Scientist: The target is Hcp, the tube protein of the type VI secretion system: MAFKVEWGTEQIVYQTDAYGGSDADISGTTGVDSDVVDLATNGYHGAMVMIKATFPASPTDDLNFSTKYSNSSTFDGDEEEQQPAGQIEKKDGGERIYTYFVGLCKYFKVHLEASGSTDSIDVEVRVTPYRLTTS

The starting design is a 90-residue minibinder: SESPREQIEKLLEEIHQELIRMIEFYRNGKPFEEPVERLLSLWEELSREFKLKDIPVPKRKPGESAIDIAREIFANMFPAFLELVRELNQ

This is the structural model for those sequences.
């Protein structure tokens, strides 16, 4: 078979303390952006994104996410929040895991916000880039 | 005549090449609507001939931007494509 998908090194782009990082818990509807993923320098065609979210007991808020795209490393006014976007439904004192794919950009980042201002949500976002190759 | 596996492999090879073309055209600032349209057509053929996944990438309305359609391809079509490639590469 003459074609393959090659996976690159996984990168953590957001990680709160419950996941071993130092990023702030997700709270409120303003939101935060993850670190930027660079697909261009090493010739990656896209990436798989994994979002892990841990909710408090008796939660009120869901986790909302979106994907910001750019062909500029500085995201200098040409970025857009587009699909994939969605809501990760709260789970009483529990964890949700969501996975999606990104392509057609040189750079992207994940935007994360809560559906309200009541809860603090712990989040980890991991990104594994890929190349489409022939062998 | 070709076996069903051989027919699937040919369609997947064409899809693979058009994915690369779409990405390369986009990154170089070139119009990429042609590879997008080919990907939708190839995926439709693959899904119809082999009754794959019950959520195919739908045709988009005229006037929708090529980038929006391409990102829908990655959201809906690409996970199924990866699964098929993984099965064939066992």
């Amino acid at each position: 078979m003459a074609f393959k998908v090659e996976w690159g090194t996984e990168q953590i782009v957001y990680q709160t303390d419950a996941y071993g990082g130092s990023d702030a818990d997700i709270s409120g509807t303003t939101g935060v952006d993850s670190d930027v993923v660079d697909l261009a320098t090493n010739g990656y065609h896209g990436a798989m994104v994994m979002i892990k979210a841990t909710f408090p007991a008796s939660p009120t808020d869901d986790l909302n996410f979106s994907t910001k795209y750019s062909n500029s490393s500085t995201f200098d006014g040409d970025e857009e929040e587009q699909q994939p976007a969605g809501q990760i439904e709260k789970k009483d004192g529990g964890e949700r895991i969501y996975t999606y794919f990104v392509g057609l950009c040189k750079y992207f980042k994940v935007h994360l916000e809560a559906s309200g201002s009541t809860d603090s949500i712990d989040v980890e976002v991991r990104v594994t880039p890929y190349r489409l190759t022939t062998s | 005549s070709e076996s069903p596996r051989e027919q699937i492999e040919k369609l997947l090879e064409e899809i693979h090449q058009e994915l690369i073309r779409m990405i390369e055209f986009y990154r170089n600032g070139k119009p990429f609507e042609e590879p997008v349209e080919r990907l939708l057509s190839l995926w439709e053929e693959l899904s119809r001939e082999f009754k794959l996944k019950d959520i195919p990438v739908p045709k988009r309305k005229p006037g929708e931007s090529a980038i929006d359609i391409a990102r829908e391809i990655f959201a809906n079509m690409f996970p199924a494509f990866l699964e098929l490639v993984r099965e064939l590469n066992q």

Where does it sit?

Colleague: Its helices 1 and 3 lie across the target's strands and adjoining loops. They cover a largely hydrophobic surface, including target F3, V5, F101, L104, Y130 and L132, while binder H16 and R27 hydrogen-bond to the target's backbone. All structures and outcomes here are computed predictions, not laboratory measurements.

Scientist: The first round is H16F, in helix 1. The histidine touches target F3, L132 and T133 and hydrogen-bonds to the T133 backbone. In what direction, if any, would this move binding?

Colleague: Predicted binding stays about level, so the starting design remains the incumbent. Phenylalanine loses the hydrogen bond but also reaches target K4 and T134, which may compensate.

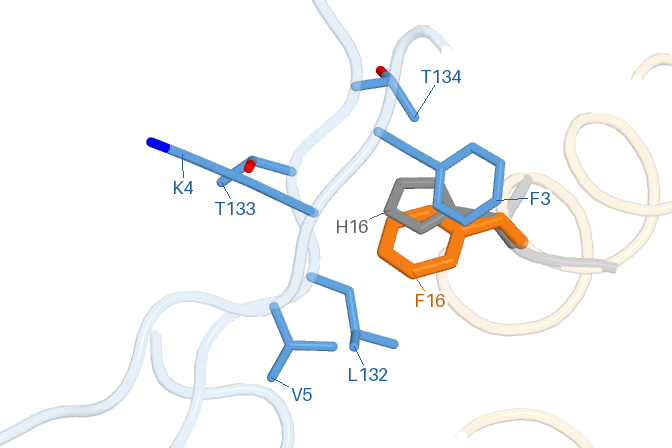
H16F is shown with the old side chain in gray, the new in orange, and target residues including F3, L132 and T133 in blue. Dashes in these pictures mark polar contacts in a single prediction; only those that persist from model to model count as bonds in the text.

Scientist: Binder E13, in helix 1, rests against target F3. Would you expect E13P to destabilise the complex?

Colleague: No, predicted stability is about the same, and the incumbent stays. Proline still meets target F3, as binder L88 now does too. Proline usually strains a helix, but seems tolerated here.

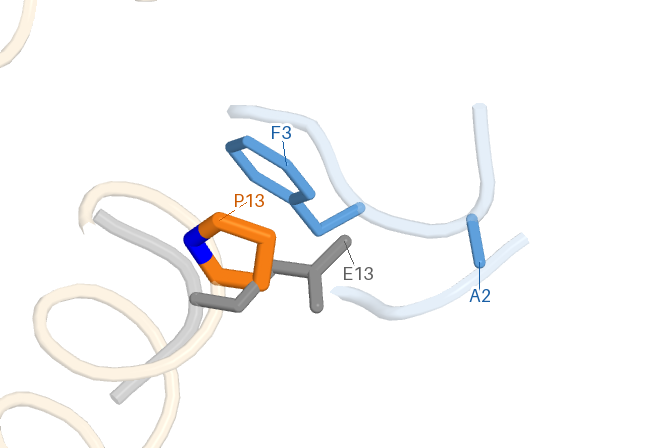
E13P is shown beside target A2 and F3.

Scientist: Binder A75, in helix 3, has no lasting target contact. Is the A75S variant a weaker or stronger partner?

Colleague: Apparently neither, by prediction, so alanine stays. Serine's hydroxyl finds no steady partner on the target.

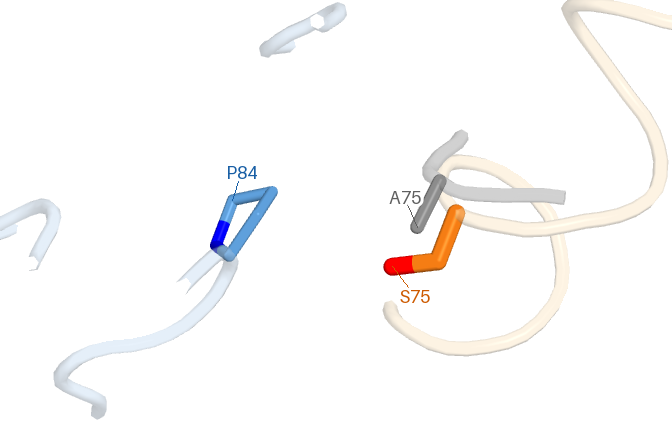
A75S is shown with target P84.

Scientist: In helix 1, binder Q17 makes no regular contact, while Y26 lies against target L104 and C105. What consequence does Q17M/Y26D have?

Colleague: Predicted binding becomes far weaker, and the pair is dropped. The binder cannot be placed reliably, so there are no new contacts to read. Replacing an aromatic ring with a charge beside a leucine is plausibly costly, though the two mutations are not separated.

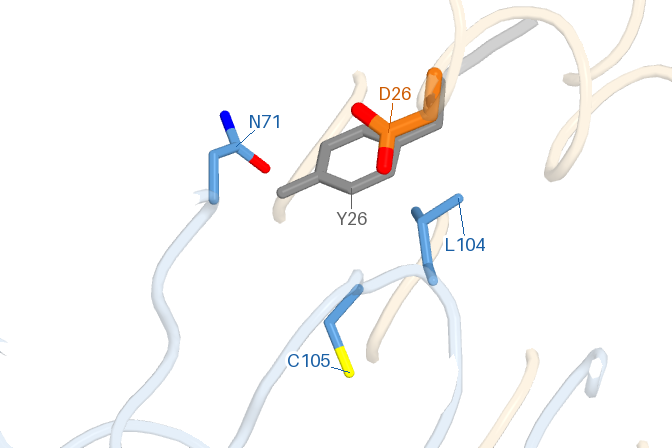
Y26D is shown with target N71, L104 and C105.

Scientist: E13K replaces the binder glutamate that touches target F3. Would one anticipate it binding less well than the incumbent?

Colleague: No, better binding is predicted, and E13K becomes the incumbent. Lysine keeps target F3 and adds M1. Its long, flexible chain may reach further along the target's N-terminus than either glutamate or proline.

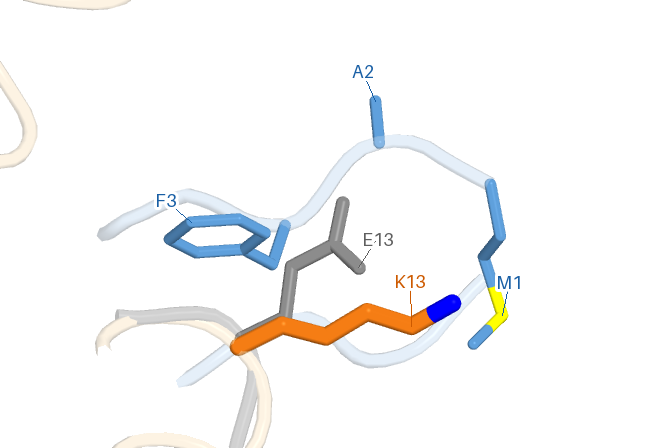
E13K is shown with target M1, A2 and F3.

Scientist: Binder E49, in helix 2, has no steady contact; F78, in helix 3, touches target F101, Y130 and L132. Which way, if any, would E49R/F78M move binding?

Colleague: Upward, in the prediction, so both join E13K in the incumbent. R49 makes no steady contact and M78 keeps only target Y130, but their fellow binder residues gain: F74 meets target V102, L82 meets Y130, and V85 meets V5. A slimmer, flexible methionine may let helix 3 settle better, although the charge reversal at 49 could also contribute.

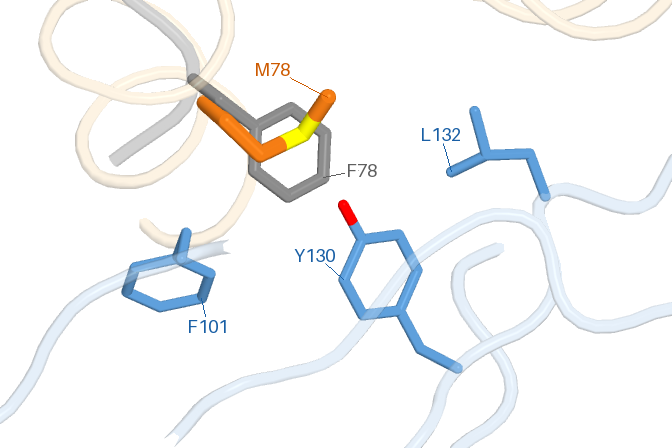
F78M is shown with target F101, Y130 and L132.

Scientist: Binder R27, in helix 1, hydrogen-bonds to the backbone of target Y44 and C105 and leans on C105 and K106. Binder L82 sits among target V5, W7, F101 and Y130. Would you expect R27K/L82M to destabilise the complex?

Colleague: Yes, it is predicted to be less stable, and the incumbent stands. M82 keeps the same partners, but K27 retains only the bond to target Y44. Binder R71 also loses a salt bridge to target E80. Lysine probably cannot span two backbone sites as arginine's broad guanidinium does, though L82M may share the blame.

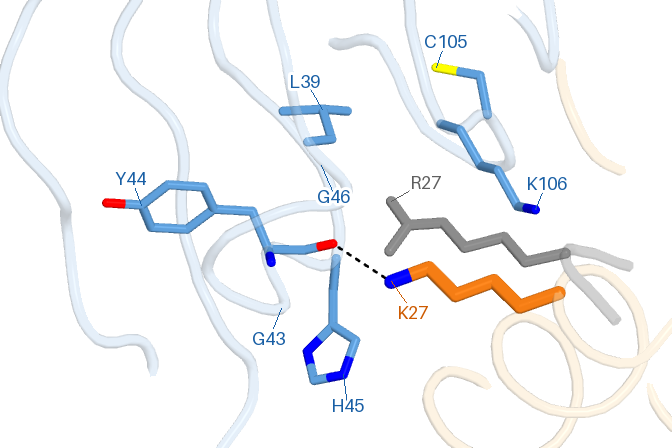
R27K is shown with target residues including Y44, C105 and K106.

Scientist: In the incumbent, H16 touches target F3, L132 and T133 and now bonds to the backbone of both K4 and T133. Binder V85, in helix 3, touches target F3 and V5. Is H16F/V85L a weaker or stronger partner?

Colleague: Far weaker, the prediction suggests, so neither mutation is kept. F16 spreads onto target K4 and T134 but forms neither hydrogen bond. L85 loses target V5, and binder M78 and L82 both leave target Y130. Two larger side chains around target F3 may displace helix 3.

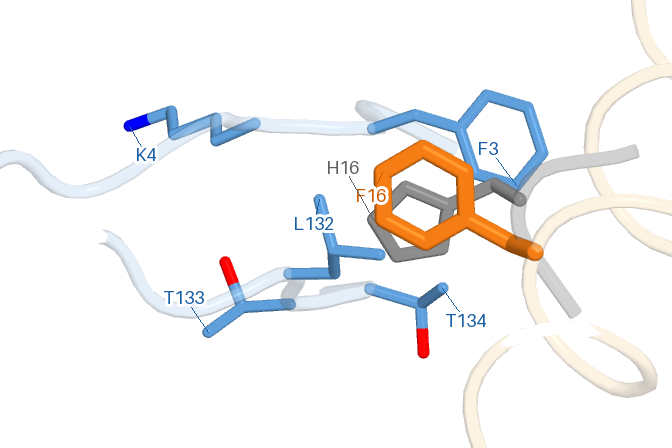
H16F is shown with target F3, K4, L132, T133 and T134.

Scientist: What consequence does H16F alone have in this incumbent, where the histidine holds the backbone of target K4 and T133?

Colleague: Predicted binding becomes weaker, so histidine stays. F16 touches target F3, K4, L132 and T134 without hydrogen bonds, and binder V85 loses target V5. The same mutation is neutral in the starting design, perhaps because there it sacrifices only the T133 bond. The steeper fall in the previous round suggests that V85L adds harm, at least alongside F16.

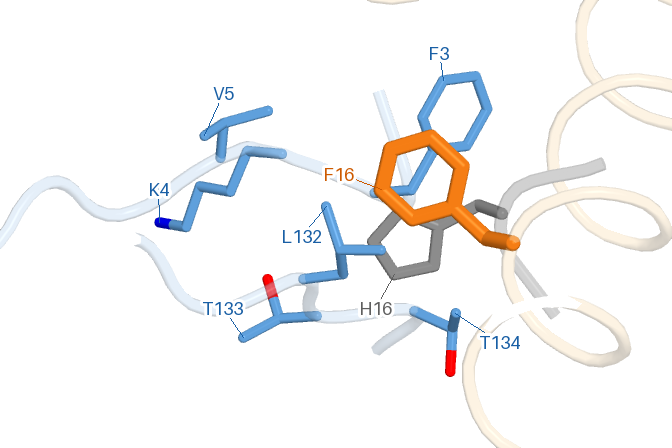
H16F is shown with target residues including F3, K4, V5 and T133.

Scientist: Binder I23, in helix 1, touches target H45. Binder R71, in helix 3, lies on target Y69 and pairs with E80. Would one anticipate I23F/R71D binding less well?

Colleague: Yes, much weaker binding is predicted, and the incumbent holds. F23 still meets target H45, but D71 only grazes Y69 and loses the salt bridge. Binder R27 loses both backbone bonds. Aspartate may be repelled by target E80, and the bulky ring may crowd R27, one helical turn away.

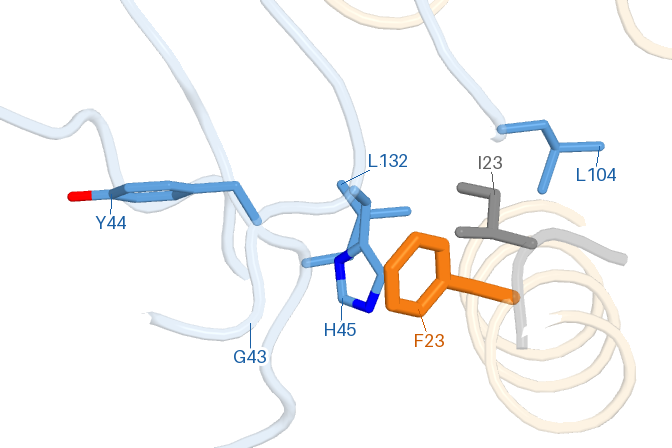
I23F is shown with target residues including Y44, H45 and L104.

Scientist: Binder K13 touches target M1 and F3, and binder F74, in helix 3, covers target V102, G103 and L104. In what direction, if any, would K13P/F74L move binding?

Colleague: Downward, as modelled, so both are discarded. P13 loses target M1, L74 loses V102, and binder L82 and V85 shed contacts too. Proline probably gives back what lysine gains, and leucine may cover the flat surface at target G103 less well than a ring.

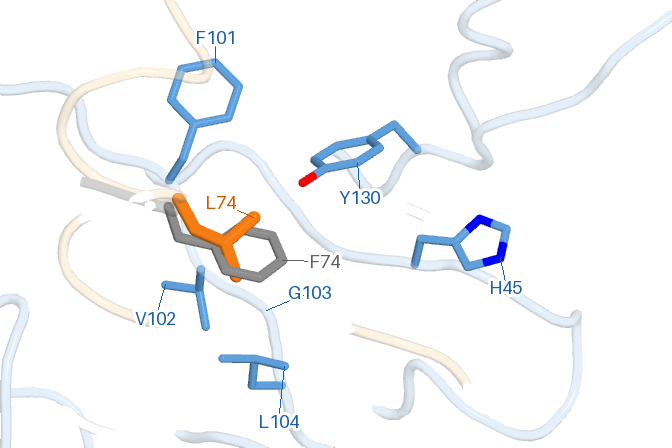
F74L is shown with target residues including V102, G103 and L104.

Scientist: Binder D68, in helix 3, has no persistent target contact. Would you expect D68Y to destabilise the complex?

Colleague: No, computed stability hardly changes, and the incumbent remains. Tyrosine also finds no lasting contact, so its ring seems to add nothing to the interface.

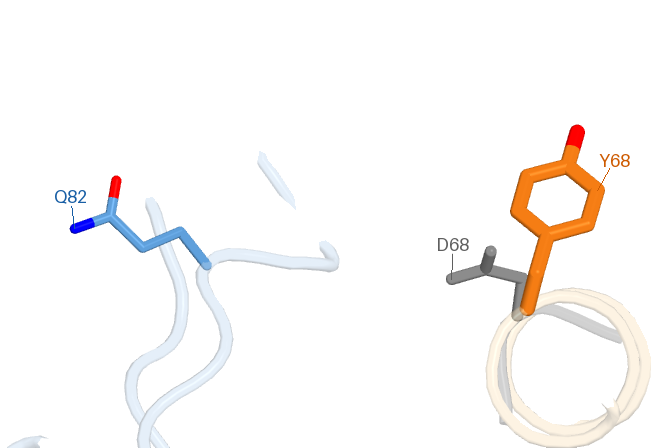
D68Y is shown with target Q82.

Scientist: Binder R71 engages target Y69 and E80, while P79, also in helix 3, rests on target F101. Is R71Q/P79N a weaker or stronger partner?

Colleague: Far weaker, by prediction, and it is set aside. No dependable arrangement of the complex emerges, so contacts cannot explain the fall. Glutamine removes a charge and asparagine puts a polar amide beside an aromatic ring; either or both could matter.

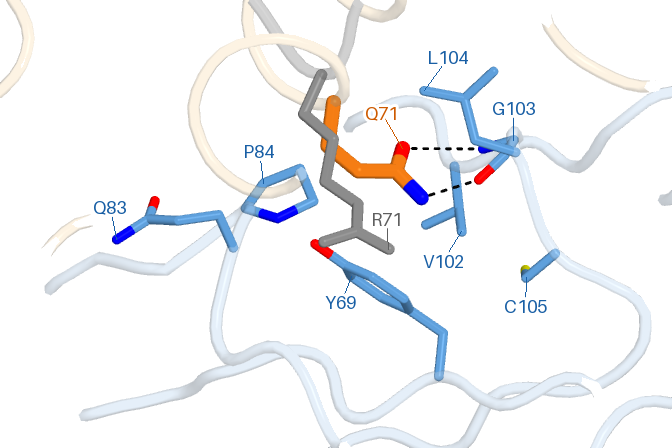
R71Q is shown with target residues including Y69, Q83 and L104.

Scientist: R27W replaces the binder arginine that bridges the backbone of target Y44 and C105 and touches K106. What consequence does it have?

Colleague: Modelled binding becomes weaker, so arginine stays. Tryptophan lies against target G43, Y44 and K106 but makes neither hydrogen bond. Added surface apparently cannot replace those polar links.

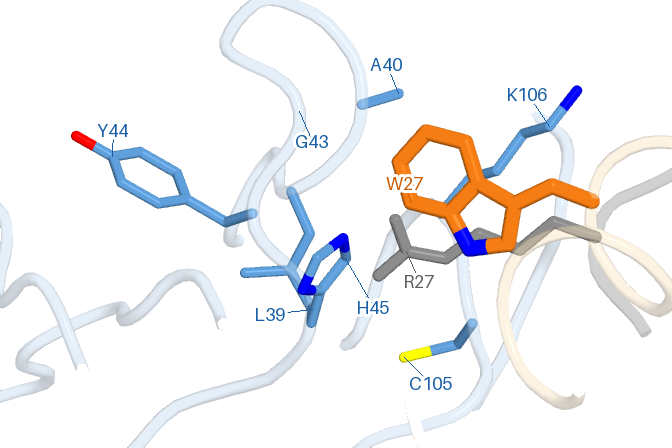
R27W is shown with target residues including G43, Y44 and K106.

Scientist: R27P changes that same link to target Y44, C105 and K106. Would one anticipate it binding less well than the incumbent?

Colleague: Yes, far weaker binding is expected, and it is not kept. Proline touches only target K106, while binder H16 loses its bond to target K4 and binder A70 leaves target L104. Proline cannot donate a hydrogen bond and may distort this end of helix 1, which would fit a larger loss than with lysine or tryptophan.

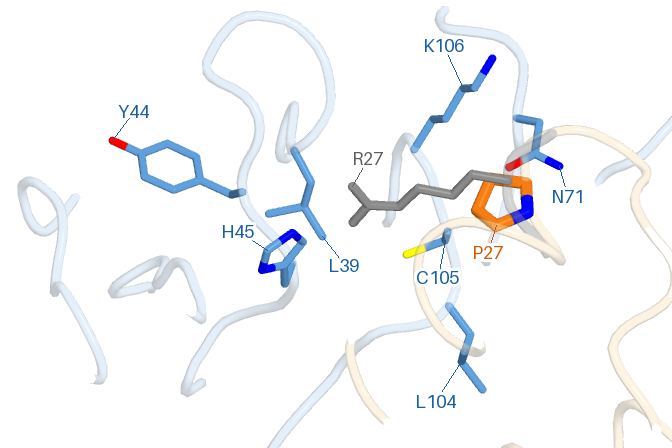
R27P is shown with target residues including Y44, C105 and K106.

Scientist: Binder E24, in helix 1, just brushes target H45, and binder M78 touches target Y130. Which way, if any, would E24H/M78W move binding?

Colleague: Sharply downward, in the prediction; the incumbent is unchanged. H24 has no steady contact. W78 touches target F101, Y130 and L132 and hydrogen-bonds to Y130. However, binder H16 trades its bonds to target K4 and T133 for one to L132, and binder L19 loses target L132. Bulk at 78 may gain local contacts at its neighbours' expense, consistent with the F78M round, though neither round isolates this position.

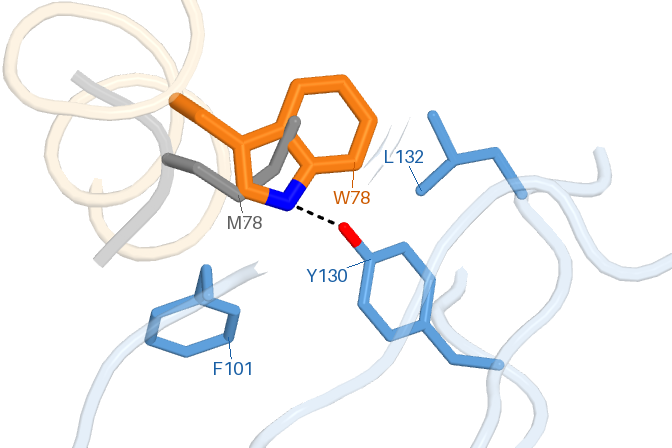
M78W is shown with target F101, Y130 and L132.

Scientist: Binder I23 touches target H45, and binder R71 has its contact with target Y69 and salt bridge to E80. Would you expect I23V/R71V to destabilise the complex?

Colleague: No, it is predicted to be far more stable, and this becomes the incumbent. V23 keeps target H45, V71 nestles against target Y69 and Q83, and binder Y26 regains target C105. The salt bridge is gone, so it appears dispensable. Compact nonpolar side chains may let both helices sit more snugly, but neither valine can take the credit alone.

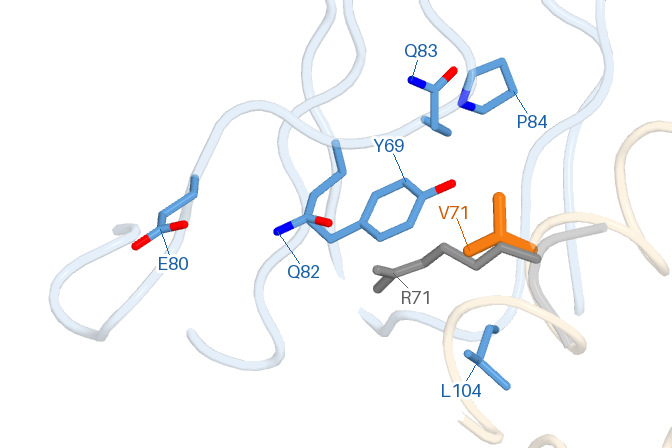
R71V is shown with target residues including Y69, E80 and Q83.

Scientist: Which design is best overall?

Colleague: The one carrying E13K/I23V/E49R/R71V/F78M, which has a confidently modelled interface and is predicted to bind far better than the start: SESPREQIEKLLKEIHQELIRMVEFYRNGKPFEEPVERLLSLWEELSRRFKLKDIPVPKRKPGESAIDIAVEIFANMMPAFLELVRELNQ

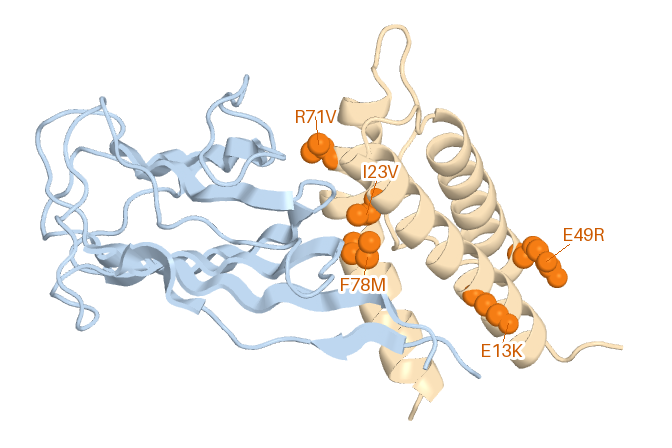
The whole final complex is shown with the target in pale blue, the binder in pale orange, and side chains that differ from the start as orange spheres.

Scientist: What does this target want from a binder?

Colleague: The predictions favor a close-fitting hydrophobic face, secured by hydrogen bonds to the target's backbone. On helix 1, that means histidine at 16 for target K4 and T133, and arginine at 27 for target Y44, L104 and C105. Lysine suits 13, beside target F3, while binder L19 and I20 cover target L132 and Y26 covers L104.

On helix 3, they favor an aromatic ring at 74 over target G103, with binder P79, L82 and V85 lining the patch formed by target F101, Y130, V5 and F3. Modest size seems preferable at 23, 71 and 78: valine, valine and methionine. Much of that packing advice rests on paired mutations.

They disfavor removing the backbone bonds at 16 or 27 and, again judging from pairs, adding bulk at 23, 78 or 85, aspartate at 26 or 71, or asparagine at 79. A side chain's extra contacts seem worthwhile only when its neighbours can keep theirs.